A methionine sits midway along an exposed strand of the target, a DUF4252 domain-containing protein from Prevotellaceae, at the edge of a broad hydrophobic face. The starting minibinder, of 70 residues, lays two helices across that face and a short strand beside the methionine. Every structure here, and every gain, loss or tie, is computed rather than measured.

Target: MPLKRILLVLILAMSSMYSVAQDQLFKQFDDAKGVSTVYISPTMFRLMPKLEFGDKDITKIASKLTKLQVLECERPSLIPTIKKQATNYYKTNKYEVVMKIKDKDERTTIYLKSYGKNNNEFILMNEEPKEITIIQLVGHITLSEIKNIAK

Starting binder: DSRRDRERERRRFARIFKRLAKIFKRLIRVVGNPGGDVDVRLSGEERREIINIMLLIYYIIKPLLRRLAQ

Predicted starting complex, target first:
């Protein structure tokens, strides 16, 4: 095989691995015993714009979300594997750790990745001795839009 | 038995919702009173922005999971 073809194949394979790895993190474990997953599609966000949010602009912000996934694992034997694969994925894909919290035996890490044009991804990983939870939120949301929710 | 399957899924969503609510309540309390073991390398404004994102997630997840648990 010529060197140029080998290099091109490696580049294409690496690109495919990154795309697949992001989705595979949740799919790899969603059928495992002790693991529960929730996936909220973009269509669901658009169909439920005014549901139960009251007077806040949360409905408008929710319509800009493109992905919400939750993974919860209550099987202690899997927690180290899930944590390792998730942290390796976030490190390799240059997610920024923006907050780490340790409260007793509970640890929380919040990651941020910006894709530009107000397209942001937020990851919350919460770890307890017998449970790990990972939340992924992606959307076209700005911090100014979010600022008014806490008021 | 599709009725039993739907009830099992509703209980699963209810458990996840209760877990998320506990996590977010704790995080908001801890970040609001950062005297504990909080490793925060952010300005006060950036911390407030993170809290607002956690509140957004909570306000979105709560009604959606409640709807799915029905």
């Amino acid at each position: 095989m010529p060197l140029k073809r080998i290099l091109l194949v490696l580049i294409l394979a690496m690109s495919s691995m990154y795309s697949v790895a992001q989705d595979q993190l949740f799919k790899q474990f969603d059928d495992a015993k002790g693991v529960s997953t929730v996936y909220i599609s973009p269509t669901m966000f658009r169909l439920m714009p005014k549901l139960e949010f009251g007077d806040k602009d949360i409905t408008k912000i929710a319509s800009k979300l493109t992905k919400l996934q939750v993974l919860e694992c209550e099987r202690p034997s899997l927690i180290p594997t899930i944590k390792k694969q998730a942290t390796n994925y976030y490190k390799t894909n240059k997610y920024e750790v923006v907050m780490k919290i340790k409260d007793k035996d509970e640890r929380t890490t919040i990651y941020l990745k910006s894709y530009g044009k107000n397209n942001n991804e937020f990851i919350l990983m919460n770890e307890e001795p017998k449970e790990i939870t990972i939340i992924q939120l992606v959307g076209h949301i700005t911090l100014s839009e979010i600022k008014n929710i806490a008021k | 038995d599709s009725r039993r399957d739907r009830e099992r899924e509703r209980r699963r969503f209810a458990r996840i919702f209760k877990r998320l609510a506990k996590i977010f309540k704790r995080l908001i309390r801890v970040v609001g009173n950062p005297g504990g073991d909080v490793d925060v390398r952010l300005s006060g404004e950036e911390r407030r922005e993170i809290i607002n994102i956690m509140l957004l997630i909570y306000y979105i997840i709560k009604p959606l999971l409640r709807r799915l648990a029905q």

## Variant 1: first helix

Is R26V+L27Y predicted to make the binder less effective at binding the target?

Prediction: Yes, far less effective, so the starting design stays.

The variant cannot be placed reliably on the target. Originally, binder R26 forms a salt bridge with target E106, and binder L27 rests against target T108 and L124. Valine removes the charge and tyrosine may crowd the sheet; either could be responsible.

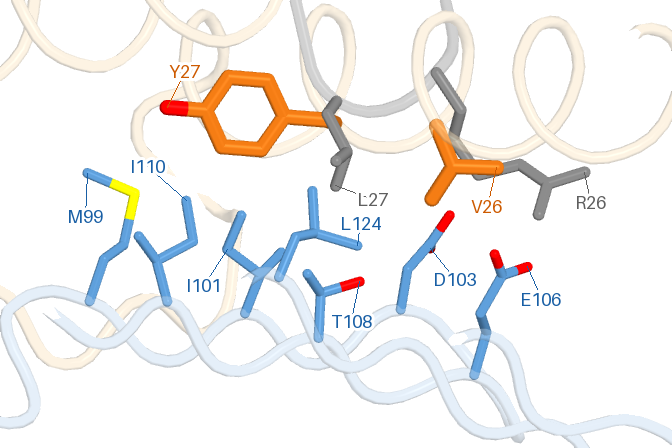
R26V+L27Y near target E106, T108 and L124, with old side chains gray, new ones orange and target residues blue. Each close-up shows one of several predicted models, with close polar atoms joined by dashes; the text goes by what most predictions agree on, which may be fewer bonds.

## Variant 2: second helix

Would I50T+N52D+L56A be expected to raise or lower binding relative to the starting design?

Prediction: Neither, most likely, and the mutations are dropped.

Binder T50 keeps target M99 but loses V98 and I110. Binder D52 trades target I146 for A150, while binder A56 trades target I61 for I146. A new salt bridge from binder E49 to target K147 may offset the smaller side chains.

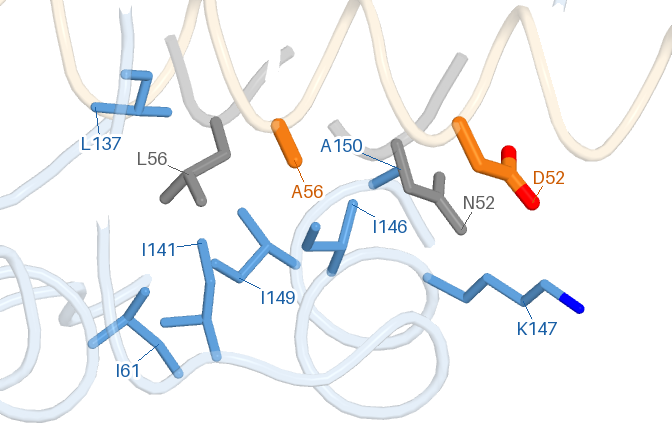
N52D+L56A near target I61, I146, K147, I149 and A150.

## Variant 3: helix and loop

If the starting design acquires R26N+D37P, which way does predicted binding move?

Prediction: Probably nowhere, so neither is kept.

Binder N26 replaces the salt bridge to target E106 with a hydrogen bond, suggesting that a neutral polar group can serve here. Binder P37 retains the backbone hydrogen bond to target K102 and also touches D103.

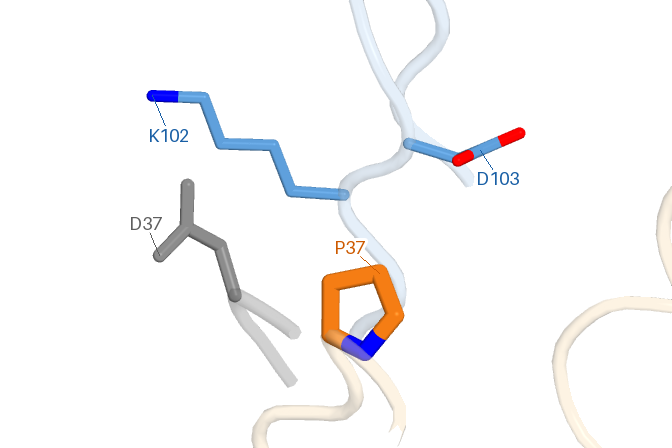
D37P beside target K102 and D103.

## Variant 4: near both ends

Is R12L+R66N+L68Y a stronger predicted binder than the starting design?

Prediction: No, about equivalent, and it is set aside.

Binder R12 lies against target S36 and hydrogen-bonds to the T37 backbone, whereas leucine only grazes S36. Binder positions 66 and 68 make no lasting contact before or after. These margins seem tolerant.

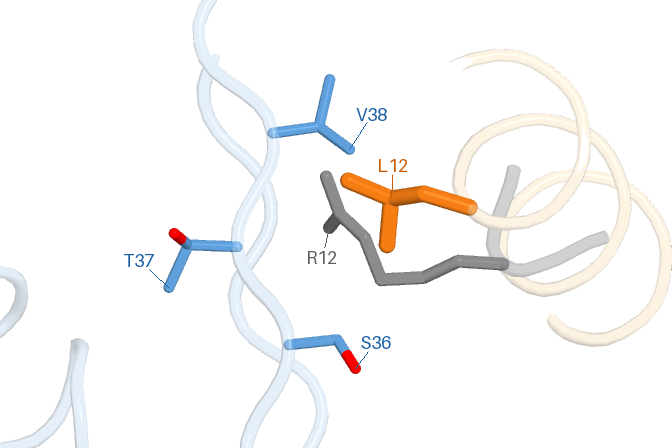
R12L beside target S36, T37 and V38.

## Variant 5: both helices and the strand

Does L20V+D39E+P63I+L64F gain or lose predicted affinity relative to the starting design?

Prediction: It gains, becoming the best design so far.

Binder V20 keeps target V70 and I135, and binder E39 keeps the backbone bond to target K100. In the second helix, I63 meets target L51 where proline met F53, and F64 holds target I40 and M48 but releases M44. Removing a proline may steady the helix, and an aromatic ring suits this oily patch, though no mutation is isolated.

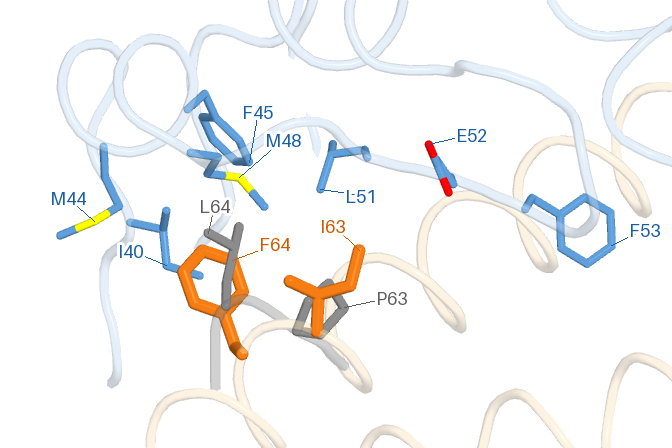
L64F+P63I near target I40, M44, M48, L51 and F53.

## Variant 6: helix and strand

Does F13M+L42I make the best design so far less effective at binding, as modelled?

Prediction: No, far more effective, and both mutations carry forward.

Binder M13 touches target V38, as phenylalanine did. On the binder's strand, position 42 moves from target V98 to M99, and E39 now pairs its backbone with target K102. Isoleucine favors strands, so the pairing may settle better, but the two mutations' shares are unknown.

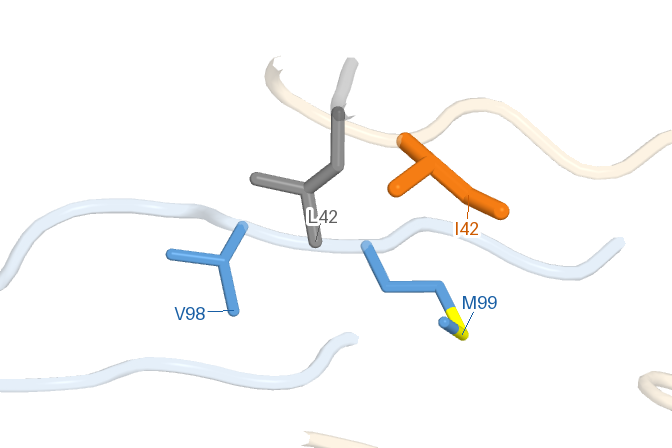
L42I beside target V98 and M99, with the old binder laid onto the new pose.

## Variant 7: both helices

Should I16A+V30L+R48H+L56K raise or lower binding compared with the best design so far?

Prediction: Lower it sharply, most likely, so it is dropped.

Binder A16 loses target S36, binder H48 loses target K147, and binder L30 leans more firmly on target I101 and D103. Binder L56, formerly against target I61 and L65, becomes a lysine against I58 and I61. Since alanine was tolerated there, a charge among hydrophobic neighbors is a plausible cost.

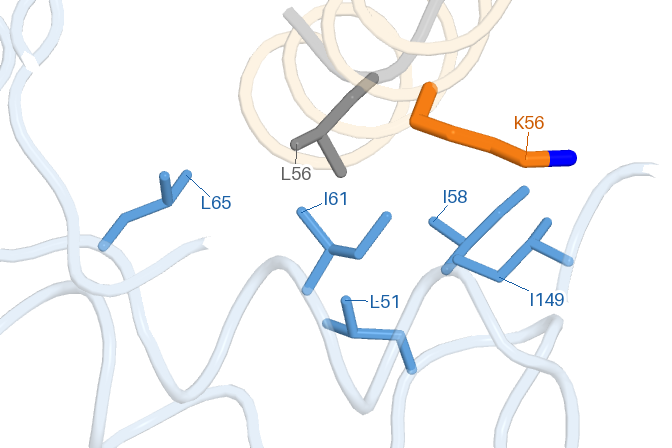
L56K among target I58, I61 and L65.

## Variant 8: second helix

If the best design so far acquires R48G+I57V+R67W, where does modelled binding go?

Prediction: Upward, most likely, and all three carry forward.

Binder G48 gives up target K147, and binder V57 keeps target L137 but loses F122. Binder R67 touched target P49; tryptophan instead spreads over M44, M48 and L51 and hydrogen-bonds to E52. The ring suits these flexible hydrophobic side chains, but cannot be credited alone.

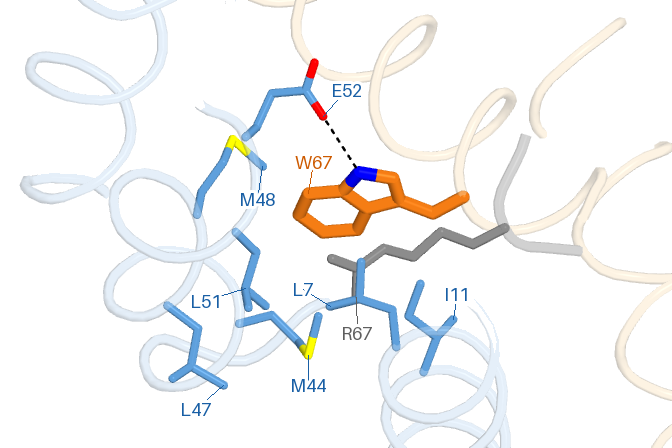
R67W against target M44, M48, L51 and E52.

## Variant 9: helices and loop

Is M13L+V38A+W67I predicted to bind more strongly than the best design so far?

Prediction: No, about equally, and it is not adopted.

Binder L13 still touches target V38, and binder A38 still touches target D103. Binder I67 loses all the tryptophan's persistent contacts, which suggests they are dispensable.

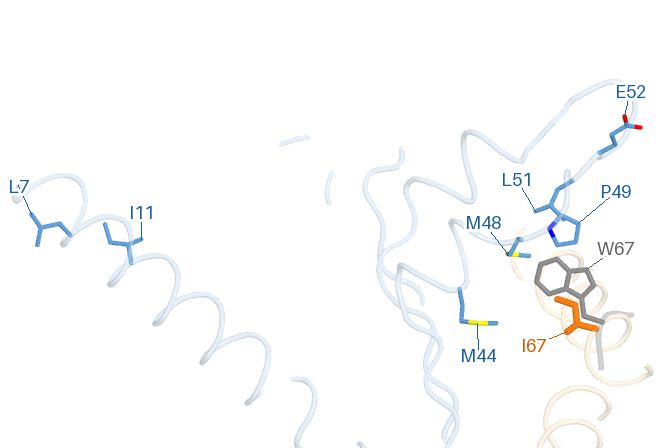
W67I near target M44, M48, L51 and E52.

## Variant 10: loop and second helix

Would D37E+M54F gain or lose computed affinity against the best design so far?

Prediction: It loses a great deal and is discarded.

Binder D37 sat near the like-charged target D103; glutamate makes a backbone bond with K102. Binder M54 only brushed target I110, F122 and L124, while phenylalanine presses on these and I135. The binder shifts, and its first helix loses contacts with target V38, I40 and V70. The rigid ring may act as a wedge.

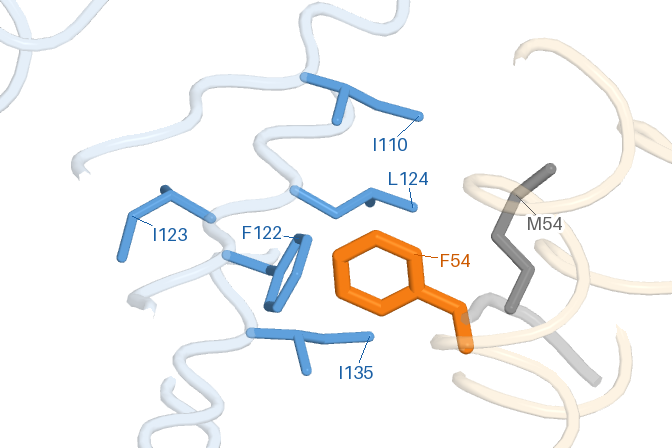
M54F over target I110, F122, L124 and I135.

## Variant 11: across the binder

Is R19K+I42L+M54F expected to leave the best design so far less effective at binding?

Prediction: Yes, much less, so none is kept.

Binder K19 preserves the salt bridge to target E131 and adds one to E128, and binder L42 stays on target M99. Binder F54 now lies against target M99 and I110, while binder F24 loses target F122. M54F is common to two large losses, strengthening the suspicion of crowding.

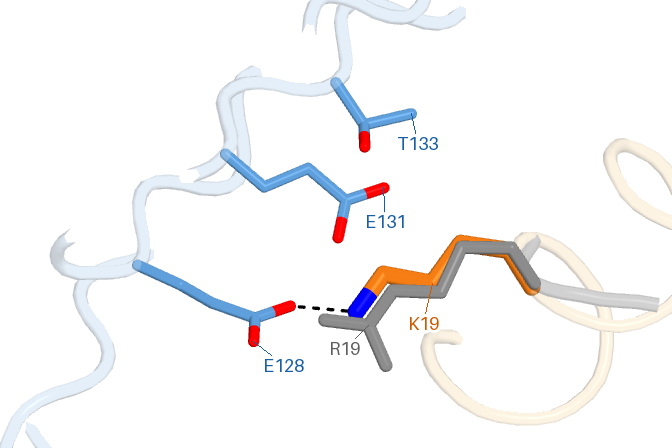
R19K beside target E128, E131 and T133.

## Variant 12: around the strand and second helix

Relative to the best design so far, would V38D+E39N+E45Y+V57Y be expected to raise or lower binding?

Prediction: Lower it, most likely, and it is dropped.

Binder D38 loses contact with target D103, perhaps through repulsion, while binder N39 keeps the backbone bond to target K102. Binder Y45 adds target L143 to V98 and L112. Binder Y57 keeps target L137 and hydrogen-bonds to the F122 backbone, but its bulk may disturb the helix, whose N52 loses a hydrogen bond to target I146.

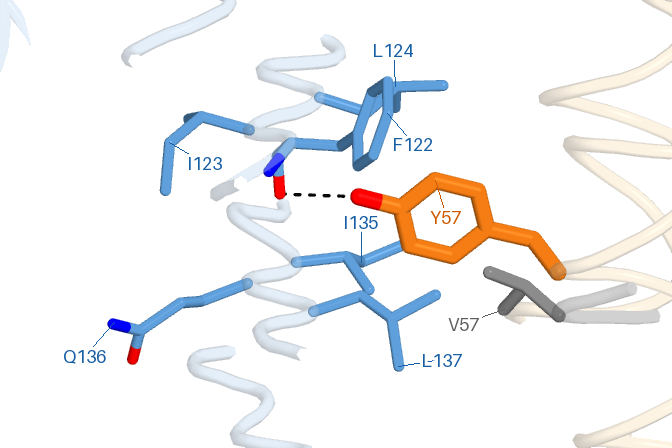
V57Y beside target F122 and L137.

## Variant 13: loop and helix end

Which way would G36A+W67M move predicted binding from the best design so far?

Prediction: It probably stays flat, and neither is kept.

Binder position 36 stays clear of the target. Binder M67 touches target P49 in place of the tryptophan's patch, again suggesting a permissive position.

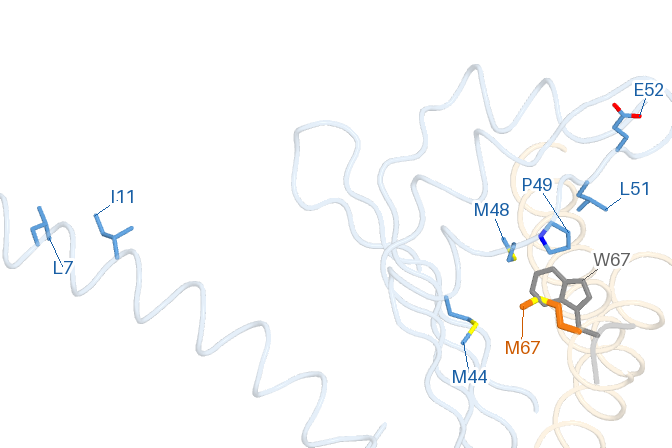
W67M near target M44, M48, P49 and L51.

## Variant 14: spread along the chain

Is R6W+L27F+E45D+I50P a stronger modelled binder than the best design so far?

Prediction: No, far weaker, so it is discarded.

Binder position 6 makes no lasting contact, and binder D45 loses target V98 and L112. Binder F27 gives up target L124 for M99 and I110, while binder P50 loses target I110. Proline may distort the second helix, and both variants with a ring at 27 fare badly, so either is suspect.

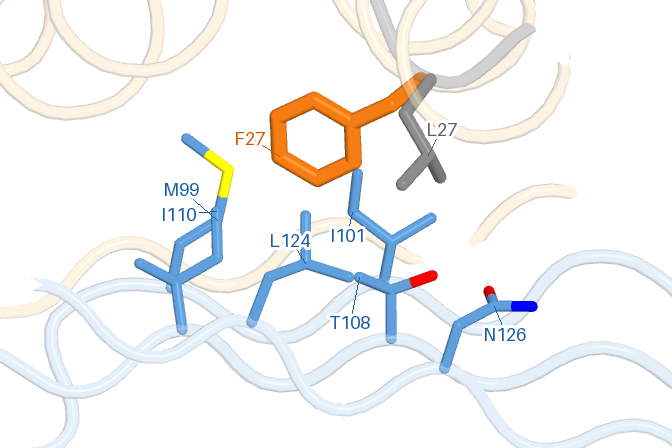
L27F among target M99, I101, T108, I110 and L124.

## Variant 15: chain ends

Does R6E+W67M gain or lose predicted affinity relative to the best design so far?

Prediction: Neither, and it is not adopted.

Binder E6, previously a noncontacting arginine, skims target L12. Binder M67 this time finds target L7, M44 and F53. Its changing partners suggest a loosely defined end of the interface.

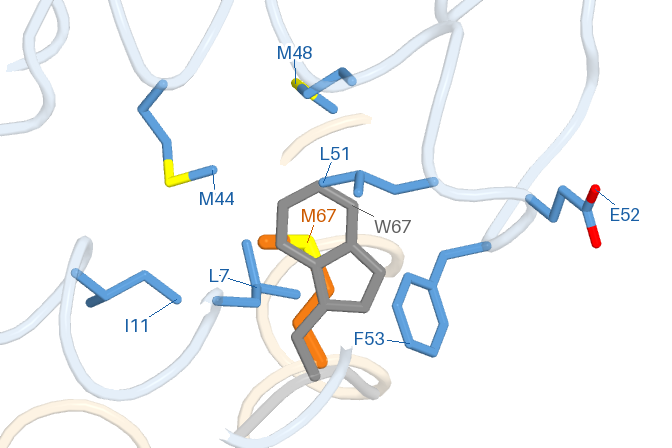
W67M near target L7, M44 and F53.

## Variant 16: helices and loop

Does K22G+D37E+Y59K make the best design so far less effective at binding, by prediction?

Prediction: No, about as effective, and nothing carries forward.

Binder position 22 stays off the target, and binder E37 lightly touches target K102. Binder K59 meets target I58 as tyrosine did, presumably through its hydrocarbon stem. Tolerance of D37E here points further to M54F in variant 10.

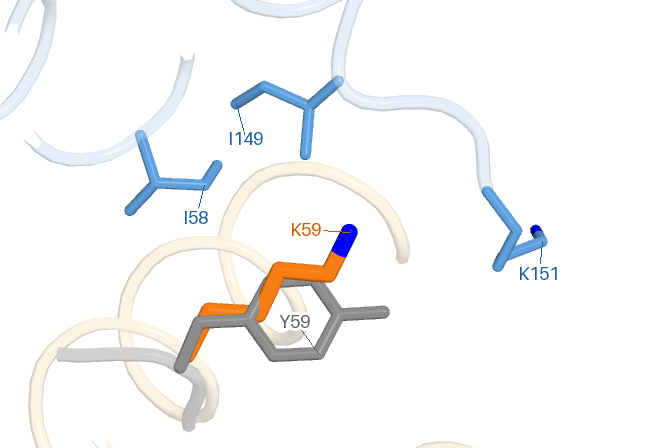
Y59K beside target I58 and I149.

## Variant 17: first helix

Would I16L+I23V+R26K+V31I be expected to raise or lower binding from the best design so far?

Prediction: Lower it, most likely, so it is dropped.

Binder L16 adds target T37 and E72, and binder I31 keeps target M99 and I101. Binder V23 loses target T133, while binder K26 retains salt bridges to target D103 and E106 but loses a hydrogen bond to N126. Binder V20 also leaves target V70. Small misfits may be adding up.

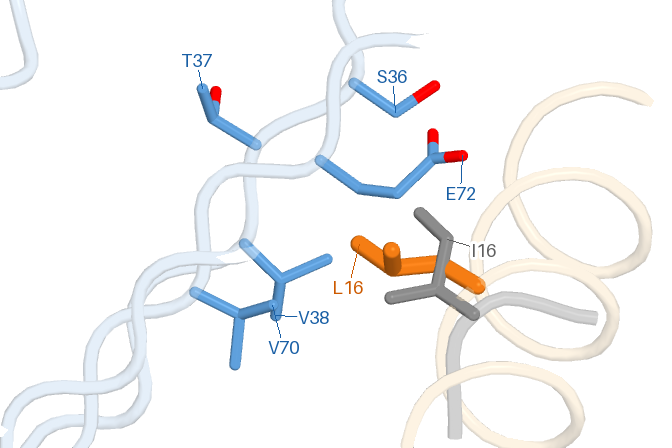
I16L near target S36, T37, V38, V70 and E72.

## What the target wants

The best design overall is variant 8, carrying F13M+L20V+D39E+L42I+R48G+I57V+P63I+L64F+R67W. It is predicted to bind far better than the start, with a confidently modelled interface.

Final binder: DSRRDRERERRRMARIFKRVAKIFKRLIRVVGNPGGDVEVRISGEERGEIINIMLLVYYIIKIFLRWLAQ

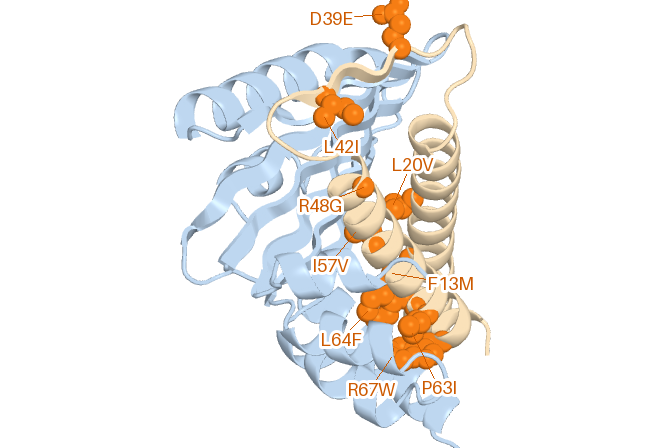
The whole final complex, target pale blue and binder pale orange, with side chains that differ from the start as orange spheres.

The predictions favor closely fitted hydrophobic side chains over the target's sheet: binder I16, V20, I23, F24 and L27 cover target V38, V70, T133, I135 and L124. At the polar rim, binder R19 pairs with target E131, and position 26 offers target E106 a charge or hydrogen bond. The binder's strand pairs its backbone with target V98, K100 and K102, placing the branched I42 against target M99.

Along the second helix, the predictions favor aliphatic side chains at binder 50, 53, 56 and 57, facing target I110, F122, I61 and L137, a flexible methionine at 54, and I63 and F64 by target M48. Binder 37, 59 and 67 tolerate variety. Although never tested singly, the changes to avoid appear to be aromatic rings at binder 27, 54 and 57, lysine at 56, aspartate at 38 and proline at 50.